# A helical minibinder against an ATP-binding protein

The target is an ATP-binding protein, or possibly one domain of it.

Target sequence: MSGNNVNSIELRLPSRLGFEKIAMSTASSVAKLMGFAPDRVEDLKTAVAEACINAMEHGNKLDESLIVGVILSMDETSLEVKVLDTGTGPPSGVHAPDMDKKMHGEEASRGMGMFLIQSLVDEAEWVSAPLTGSYARLVIRLRKTED

Starting binder sequence: SKKEKFKAAQLLSQQKIYDAKEKLREIDESPDLSEEEKEKKRKQVEELLQVSLELFQDYLEFKEEREEEEEQ

Here is the predicted structure of the unmutated complex.
């Protein structure tokens, strides 16, 4: 296992509400170990929870037999959290309102959830690919004194 | 900014409440669901809303406590 970087932790969670707290606690512990300030730790916990809830609700449709993966990867200055589901990812468009097809607020809620996450972390992106599934990628970085 | 984070959490809370109300109405009006199935789906919607609101409430309370400490 040449070049193995063991600076990662992997969680496999049922798609059941409440289990996002395990991911939150893990991310909190890692961020504290890395020296992030309490405000940054709380921001990350909230972002991770929202990402997990989205994965459970929208990606896996609360099917408790499906897994939400959470991969925490760290180096000297940054913590990356990927939250993976088995769904198709965010929809690639917003449909105009249709009286016969009521848009669920889920699309608006996912957009606001993404906006909240973007405000809480240094980098946020959502990725979907046919062979790898979809995931949210969240990154926080230790601040330099001049930033 | 801190103000933007507060605003985003508040707006998301409001959107989650609206979404839950719409989902509950759709469940109640569904012609194909038994009452047992409706009850199960209603509980899922209510649990999802409660989890989300508690998350955002805890976040906002944490930030408010930090502000009070910094002002002293």
């Amino acid at each position: 296992m040449s070049g193995n970087n063991v600076n990662s932790i992997e969680l496999r969670l049922p798609s059941r509400l409440g289990f996002e707290k395990i991911a939150m606690s893990t991310a909190s512990s890692v961020a504290k170990l890395m020296g992030f300030a309490p405000d940054r730790v709380e921001d990350l916990k909230t972002a991770v929870a929202e990402a997990c809830i989205n994965a459970m609700e929208h990606g896996n449709k609360l099917d408790e037999s499906l897994i939400v993966g959470v991969i925490l990867s760290m180096d000297e200055t940054s913590l990356e959290v990927k939250v993976l589901d088995t769904g198709t990812g965010p929809p690639s468009g917003v449909h105009a309102p249709d009286m016969d097809k009521k848009m669920h607020g889920e699309e608006a809620s996912r957009g606001m959830g993404m906006f909240l996450i973007q405000s809480l972390v240094d980098e946020a992106e959502w990725v979907s690919a046919p062979l790898t599934g979809s995931y949210a990628r969240l990154v926080i970085r230790l601040r330099k004194t001049e930033d | 900014s801190k103000k933007e984070k507060f605003k985003a959490a508040q707006l998301l809370s409001q959107q989650k409440i609206y979404d839950a109300k719409e989902k509950l109405r759709e469940i109640d009006e569904s012609p194909d669901l038994s009452e047992e199935e409706k009850e199960k789906k209603r509980k899922q919607v209510e649990e999802l809303l409660q989890v989300s609101l508690e998350l955002f409430q805890d976040y906002l309370e944490f930030k408010e406590e930090r502000e009070e400490e910094e002002e002293q």

The site is largely helical. Target Asp39, Glu42, Asp43, Glu50 and Glu57 form an acidic track, accompanied by hydrophobic residues such as Leu17, Ile53, Phe115, Leu116 and Leu120. The 72-residue binder meets it with two helices.

All structures and effects on binding here are computed, and none is measured. Each design adds swaps to the template, the best binder so far, and is compared with it.

## p.Phe62Leu/p.Lys63Leu

On helix 2, binder Phe62 rests against target Pro38, Asp39 and Glu42, while binder Lys63 forms salt bridges with target Asp39 and Asp43. With both swapped, the complex is predicted to form about as readily. Leu62 touches only target Glu42, and Leu63 has no lasting partner. The lost contacts appear dispensable, though new ones elsewhere may compensate.

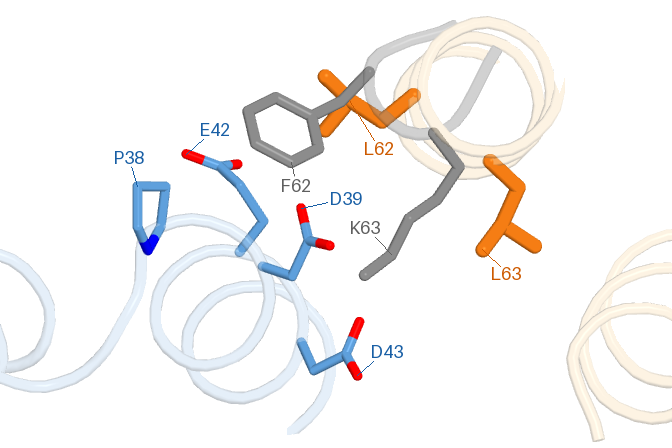
p.Phe62Leu/p.Lys63Leu beside target Pro38, Asp39, Glu42 and Asp43, with old side chains gray, new ones orange and target residues blue. These views use one predicted model apiece and draw its polar contacts as dashes; only those that persist from model to model count as bonds in the text.

## p.Leu55Phe/p.Tyr59Met

Also on helix 2, binder Leu55 contacts target Met24, Thr46 and Ala49. Binder Tyr59 lies against target Glu42, Asp43, Thr46 and Leu120, hydrogen-bonding to Asp43. The predicted effect on affinity is severely detrimental. Phe55 reaches toward target Glu20 and Ile53, Met59 merely grazes its neighbors, and binder Lys63 loses its salt bridges. Methionine lacks tyrosine's ring and hydroxyl, which may matter, but either swap could be responsible.

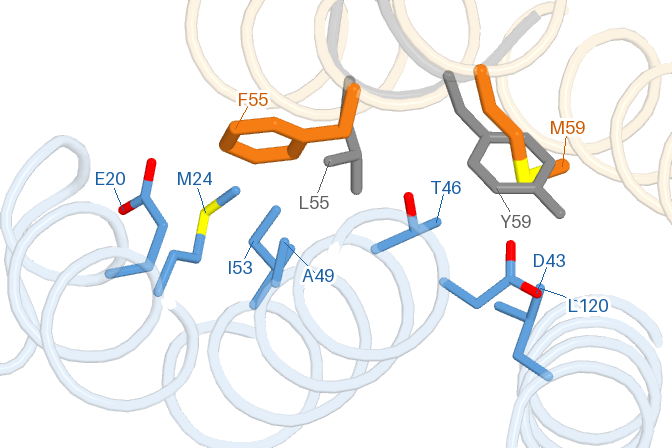
p.Leu55Phe/p.Tyr59Met among target Met24, Asp43, Thr46, Ala49 and Leu120.

## p.Phe56Glu/p.Lys63Glu

Binder Phe56, on helix 2, touches target Leu116, and binder Lys63 pairs with target Asp39 and Asp43. Once both become glutamate, the binder is expected to be weaker. Glu56 sits near target Glu50 and Glu63 near target Asp43. Charge repulsion is a likely cause, together with the lost hydrophobic contact.

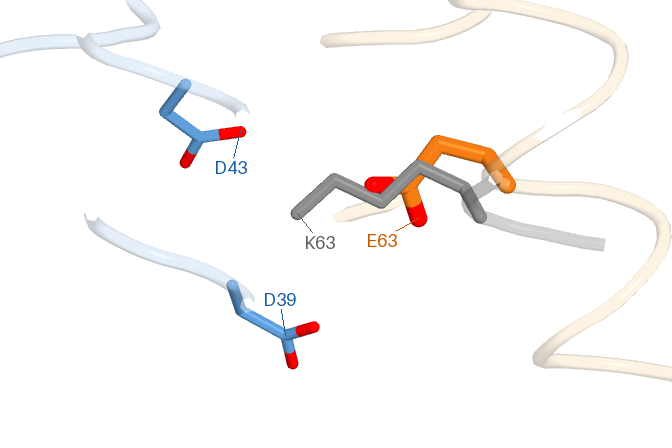
p.Lys63Glu beside target Asp39 and Asp43.

## p.Ala8Leu/p.Tyr59Glu

Binder Ala8, on helix 1, touches target Phe115, while binder Tyr59 spans target Glu42, Asp43, Thr46 and Leu120. Against the template, the computed outcome is a large loss. Leu8 keeps the Phe115 contact, but Glu59 gives up the ring's contacts and brings negative charge close to target Asp43, making it the likelier cause.

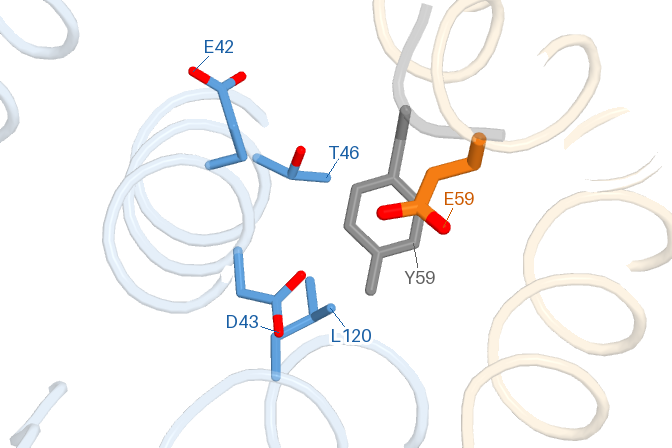
p.Tyr59Glu among target Glu42, Asp43, Thr46 and Leu120.

## p.Ala8Ser/p.Tyr59Arg

The same binder positions change: Ala8 beside target Phe115, and Tyr59 with its hydrogen bond to target Asp43. The pair is modelled as strongly destabilizing for binding. Ser8 hydrogen-bonds to target Ser119. Arg59 forms a salt bridge with target Asp43 and hydrogen bonds to Thr46 and the Glu42 backbone, but misses Leu120. Complementary charge apparently cannot make up for the nonpolar contacts lost across the design.

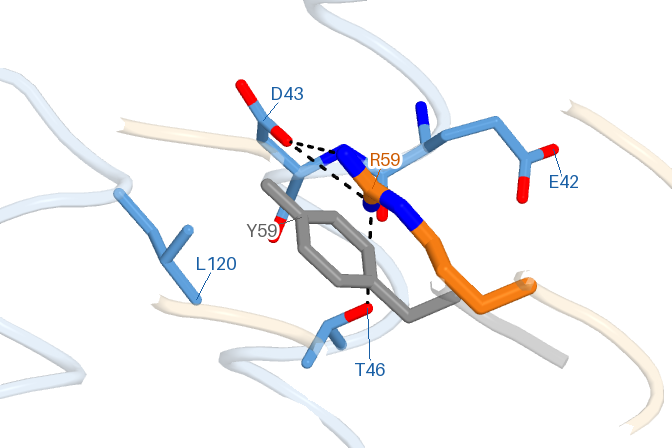
p.Tyr59Arg among target Glu42, Asp43, Thr46 and Leu120.

## p.Val51Phe/p.Phe62Met

Binder Val51, on helix 2, meets target Ile53, and binder Phe62 covers target Pro38, Asp39 and Glu42. The swaps make predicted binding much weaker. Phe51 adds target Leu17 and Glu20 to its contacts, while Met62 retains only Glu42. Leucine at 62 was similarly limited without penalty, so suspicion falls on the bulk of Phe51, though the contacts do not establish crowding.

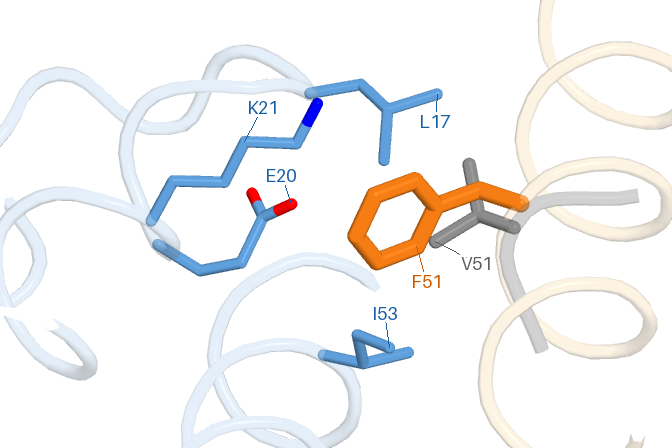
p.Val51Phe near target Leu17, Glu20, Lys21 and Ile53.

## p.Tyr59Gln/p.Arg66Met

Binder Tyr59 both touches and hydrogen-bonds to target Asp43; farther along helix 2, binder Arg66 forms a salt bridge with target Asp39. After these swaps, the modelled complex forms far less readily. Gln59 hydrogen-bonds to target Asp43 and Thr46, Met66 disengages, and binder Lys63 also lets go of target Asp39. Hydrogen bonds alone seem a poor substitute for the ring, although the lost salt bridges may contribute.

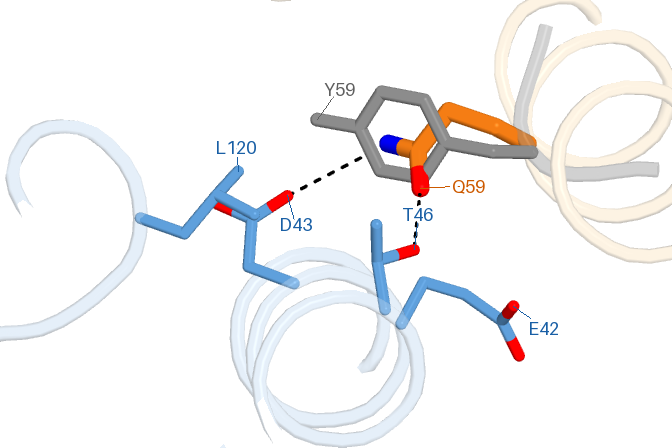
p.Tyr59Gln among target Glu42, Asp43, Thr46 and Leu120.

## p.Gln15Met/p.Lys63Tyr

Binder Gln15, on helix 1, lies against target Ala108 and Ser109, and binder Lys63 bridges target Asp39 and Asp43. Essentially no effect on affinity is expected. Met15 additionally reaches target Met112, and Tyr63 hydrogen-bonds to target Asp43. Position 63 again seems to manage without a positive charge. The starting binder remains the template.

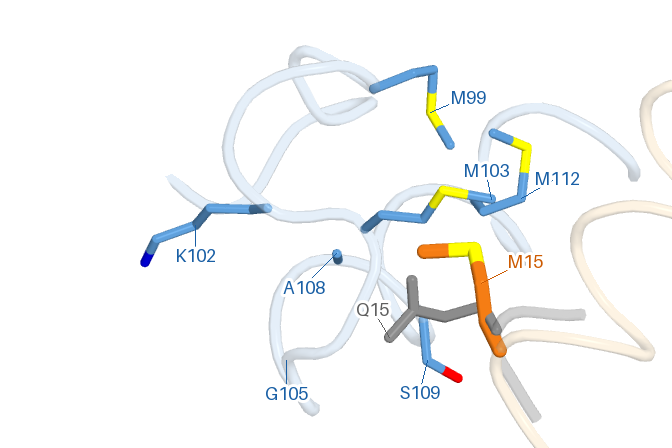
p.Gln15Met near target Ala108, Ser109 and Met112.

## p.Lys2Gln/p.Ala8Leu

On helix 1, binder Lys2 has no persistent partner, and binder Ala8 touches target Phe115. With these swaps introduced, the binder is predicted to be tighter. Gln2 stays clear of the target, while Leu8 settles against target Leu116. A larger aliphatic side chain plausibly fills this hydrophobic patch better, though neither swap is tested alone. Both carry forward into the new template.

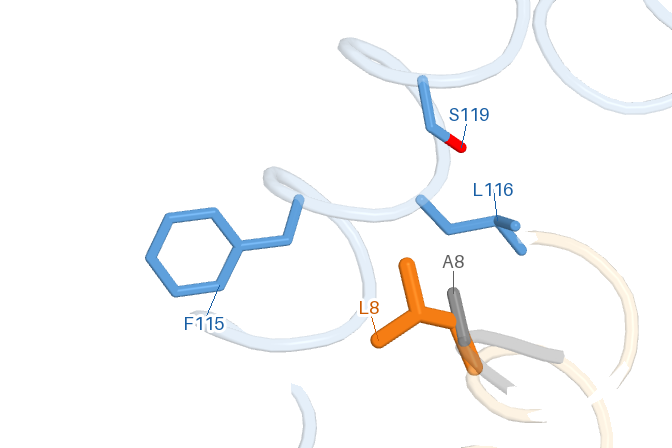
p.Ala8Leu beside target Phe115, Leu116 and Ser119.

## p.Leu8Phe/p.Lys16Gln

Binder Leu8 now contacts target Leu116, and binder Lys16, also on helix 1, forms a salt bridge with target Glu50. Relative to the new template, the prediction is a large loss. Phe8 touches target Phe115 and Leu116, but binder Lys5 slips off target Ser119 and Leu120. Gln16 only brushes target Ser109. The ring may displace its neighbor, or the missing charge may be costly.

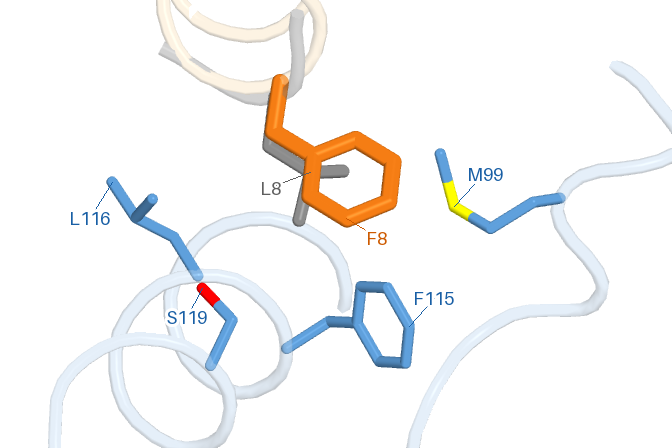
p.Leu8Phe among target Met99, Phe115, Leu116 and Ser119.

## p.Gln15Met/p.Tyr59His

In this template, binder Gln15 touches target Ala108, Ser109 and Met112, and binder Tyr59 still extends from target Glu42 to Leu120. The computed verdict is destabilizing for binding. Met15 keeps the same partners. His59 lies against target Glu42, Asp43 and Thr46, but loses Leu120 and moves its hydrogen bond to Thr46. Since Met15 was tolerated earlier, the smaller ring is the likelier cause.

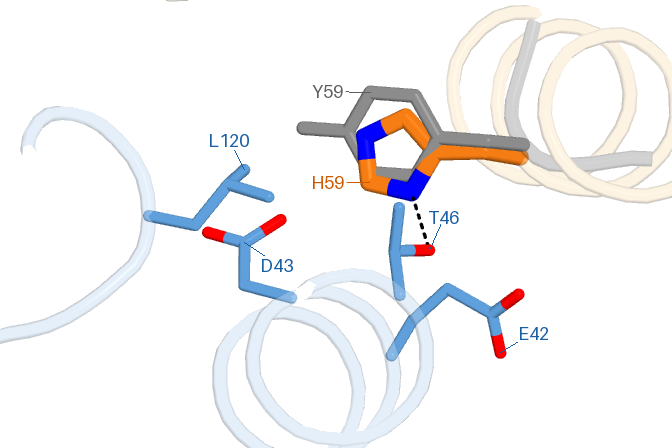
p.Tyr59His among target Glu42, Asp43, Thr46 and Leu120.

## p.Lys5Asp/p.Leu48Ile

Binder Lys5, on helix 1, pairs with target Asp43 and leans on Ser119 and Leu120. Binder Leu48, on helix 2, contacts target Leu17 and Glu57. The swaps weaken predicted binding. Ile48 keeps its partners and adds target Leu62, whereas Asp5 has only a hydrogen bond to target Ser119. Losing lysine's reach and positive charge probably explains the decline.

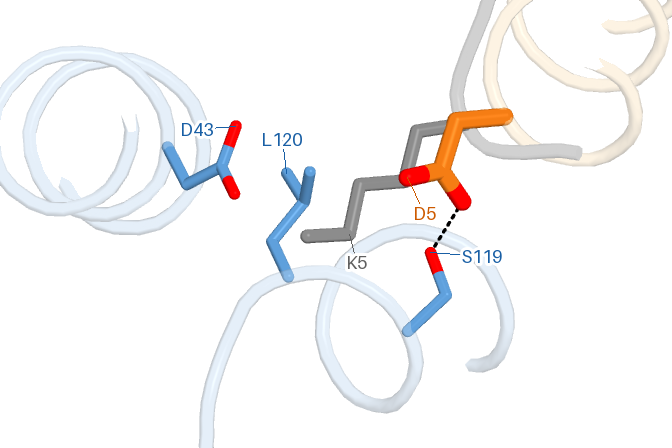
p.Lys5Asp near target Asp43, Ser119 and Leu120.

## p.Tyr59Lys/p.Phe62Asn

Binder Tyr59 and Phe62 together cover target Pro38, Asp39, Glu42, Asp43, Thr46 and Leu120. Upon swapping both, the complex is predicted to form much less readily. Lys59 makes only a salt bridge with target Asp43, Asn62 finds no stable partner, and binder Lys63 loses its salt bridges. An ion pair seems unable to replace the broad surface of these rings.

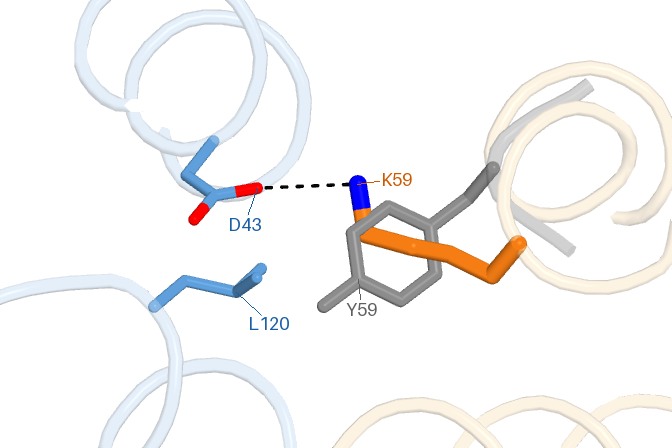
p.Tyr59Lys near target Asp43 and Leu120, with the old binder laid onto the new pose.

## p.Leu55Thr/p.Phe62Asn

Binder Leu55 here touches target Thr46 and Ala49, and binder Phe62 touches target Pro38, Asp39 and Glu42. The expected effect on affinity is detrimental. Thr55 retains the same partners, while Asn62 keeps only target Glu42, now with a hydrogen bond. Both side chains are smaller and more polar, so less hydrophobic surface is probably buried.

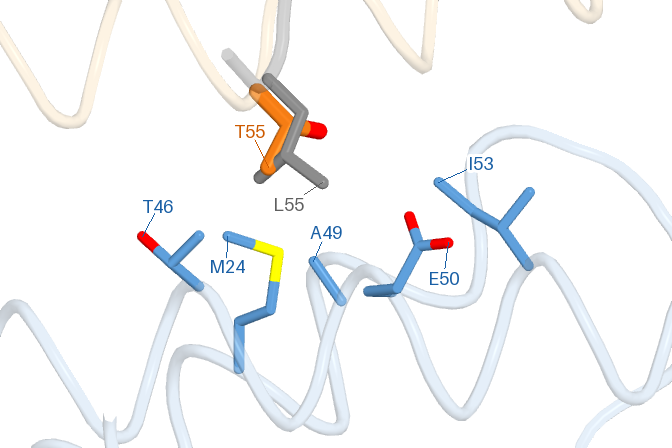
p.Leu55Thr among target Met24, Thr46, Ala49, Glu50 and Ile53.

## p.Lys5Ser/p.Leu8Lys

Binder Lys5 engages target Asp43, Ser119 and Leu120, and binder Leu8 rests on target Leu116. Once these swaps are made, the modelled binder is weaker. Ser5 only hydrogen-bonds to target Ser119. Lys8 lies along target Phe115, Leu116 and Ser119 without an acidic partner. Moving the charge from an acidic neighbor to a hydrophobic patch plausibly costs at both positions.

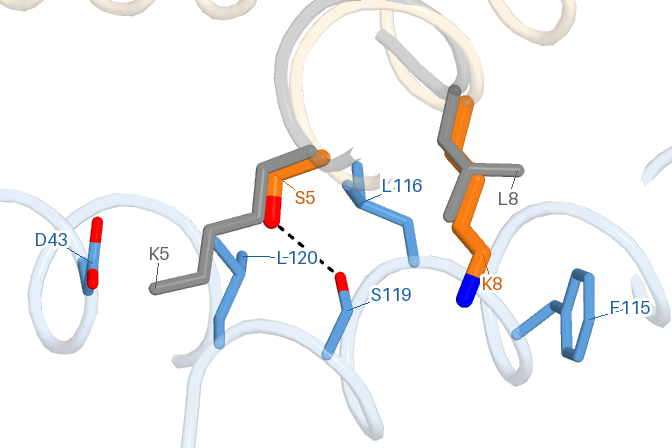
p.Lys5Ser/p.Leu8Lys near target Asp43, Phe115, Leu116, Ser119 and Leu120.

## p.Glu47Leu/p.Leu55Lys

On helix 2, binder Glu47 touches target Leu17, and binder Leu55 touches target Thr46 and Ala49. Compared with the template, the predicted outcome is a loss. Leu47 keeps its partner. Lys55 leaves target Thr46, lies along Ala49 and Ile53, and forms a salt bridge with Glu50. That bridge may not repay the cost of partly burying a charge where leucine sat.

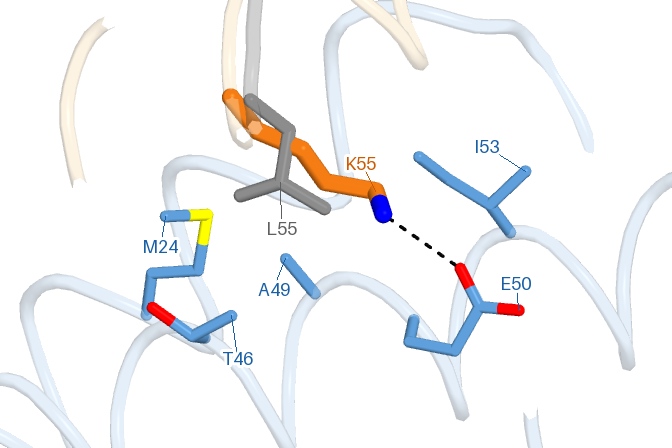
p.Leu55Lys among target Met24, Thr46, Ala49, Glu50 and Ile53.

## p.Gln10Ile/p.Asp19Glu

On helix 1, binder Gln10 makes no regular contact. Binder Asp19 hydrogen-bonds to target Ser109 but sits against the similarly charged target Glu107. The swaps are computed to be stabilizing for binding. Ile10 remains off the interface. Glu19 leaves target Glu107, contacts Gly105 and Glu106, and hydrogen-bonds to Ser109 and the backbone of Ala108 and Ser109. Its extra methylene probably improves reach and eases repulsion, though Ile10 may contribute. Binder Lys16 loses its salt bridge with target Glu50, suggesting that this bridge is not essential. Both swaps are kept.

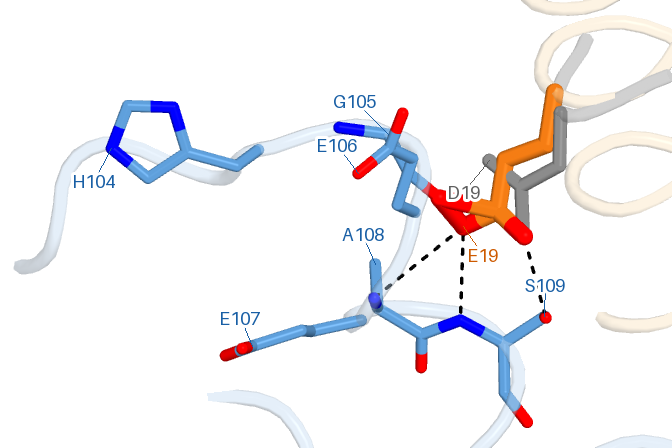
p.Asp19Glu beside target Gly105, Glu106, Glu107, Ala108 and Ser109.

## What this target wants from a binder

The best design overall is p.Lys2Gln/p.Ala8Leu/p.Gln10Ile/p.Asp19Glu, with a confidently modelled interface and tighter predicted binding than the starting binder.

Final binder sequence: SQKEKFKLAILLSQQKIYEAKEKLREIDESPDLSEEEKEKKRKQVEELLQVSLELFQDYLEFKEEREEEEEQ

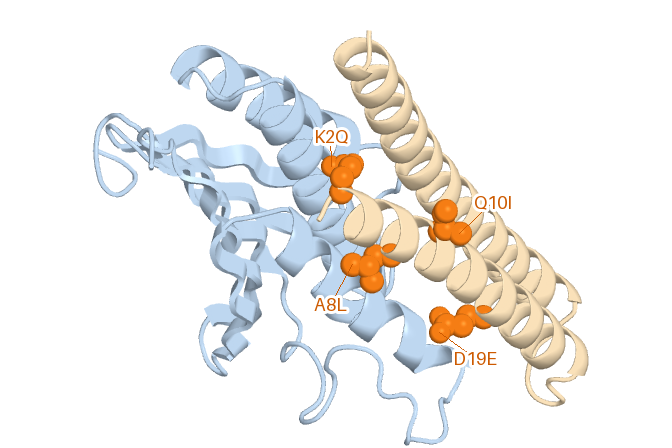
The final complex, with the target pale blue, the binder pale orange and side chains that differ from the start as orange spheres.

Because the swaps come in pairs, individual preferences are inferences. On binder helix 2, the predictions favor Tyr59 most consistently: it combines a ring reaching target Leu120 with a hydrogen bond to target Asp43, and every design replacing it fares worse. They also favor moderately sized aliphatic side chains at binder Val51 and Leu55, and hydrophobic ones at Phe56 and position 62. Binder position 63 accepts leucine or tyrosine as well as lysine.

On binder helix 1, the predictions favor a long cationic Lys5 beside target Asp43, Leu8 against target Phe115 and Leu116, and Glu19 within hydrogen-bonding reach of target Ala108 and Ser109.

They disfavor acidic side chains at binder positions 5, 56, 59 and 63, phenylalanine at 8, 51 and 55, and lysine at 8 and 55. Acidic as this site is, the predictions favor keeping well-fitted hydrophobic contacts over trading them for new salt bridges.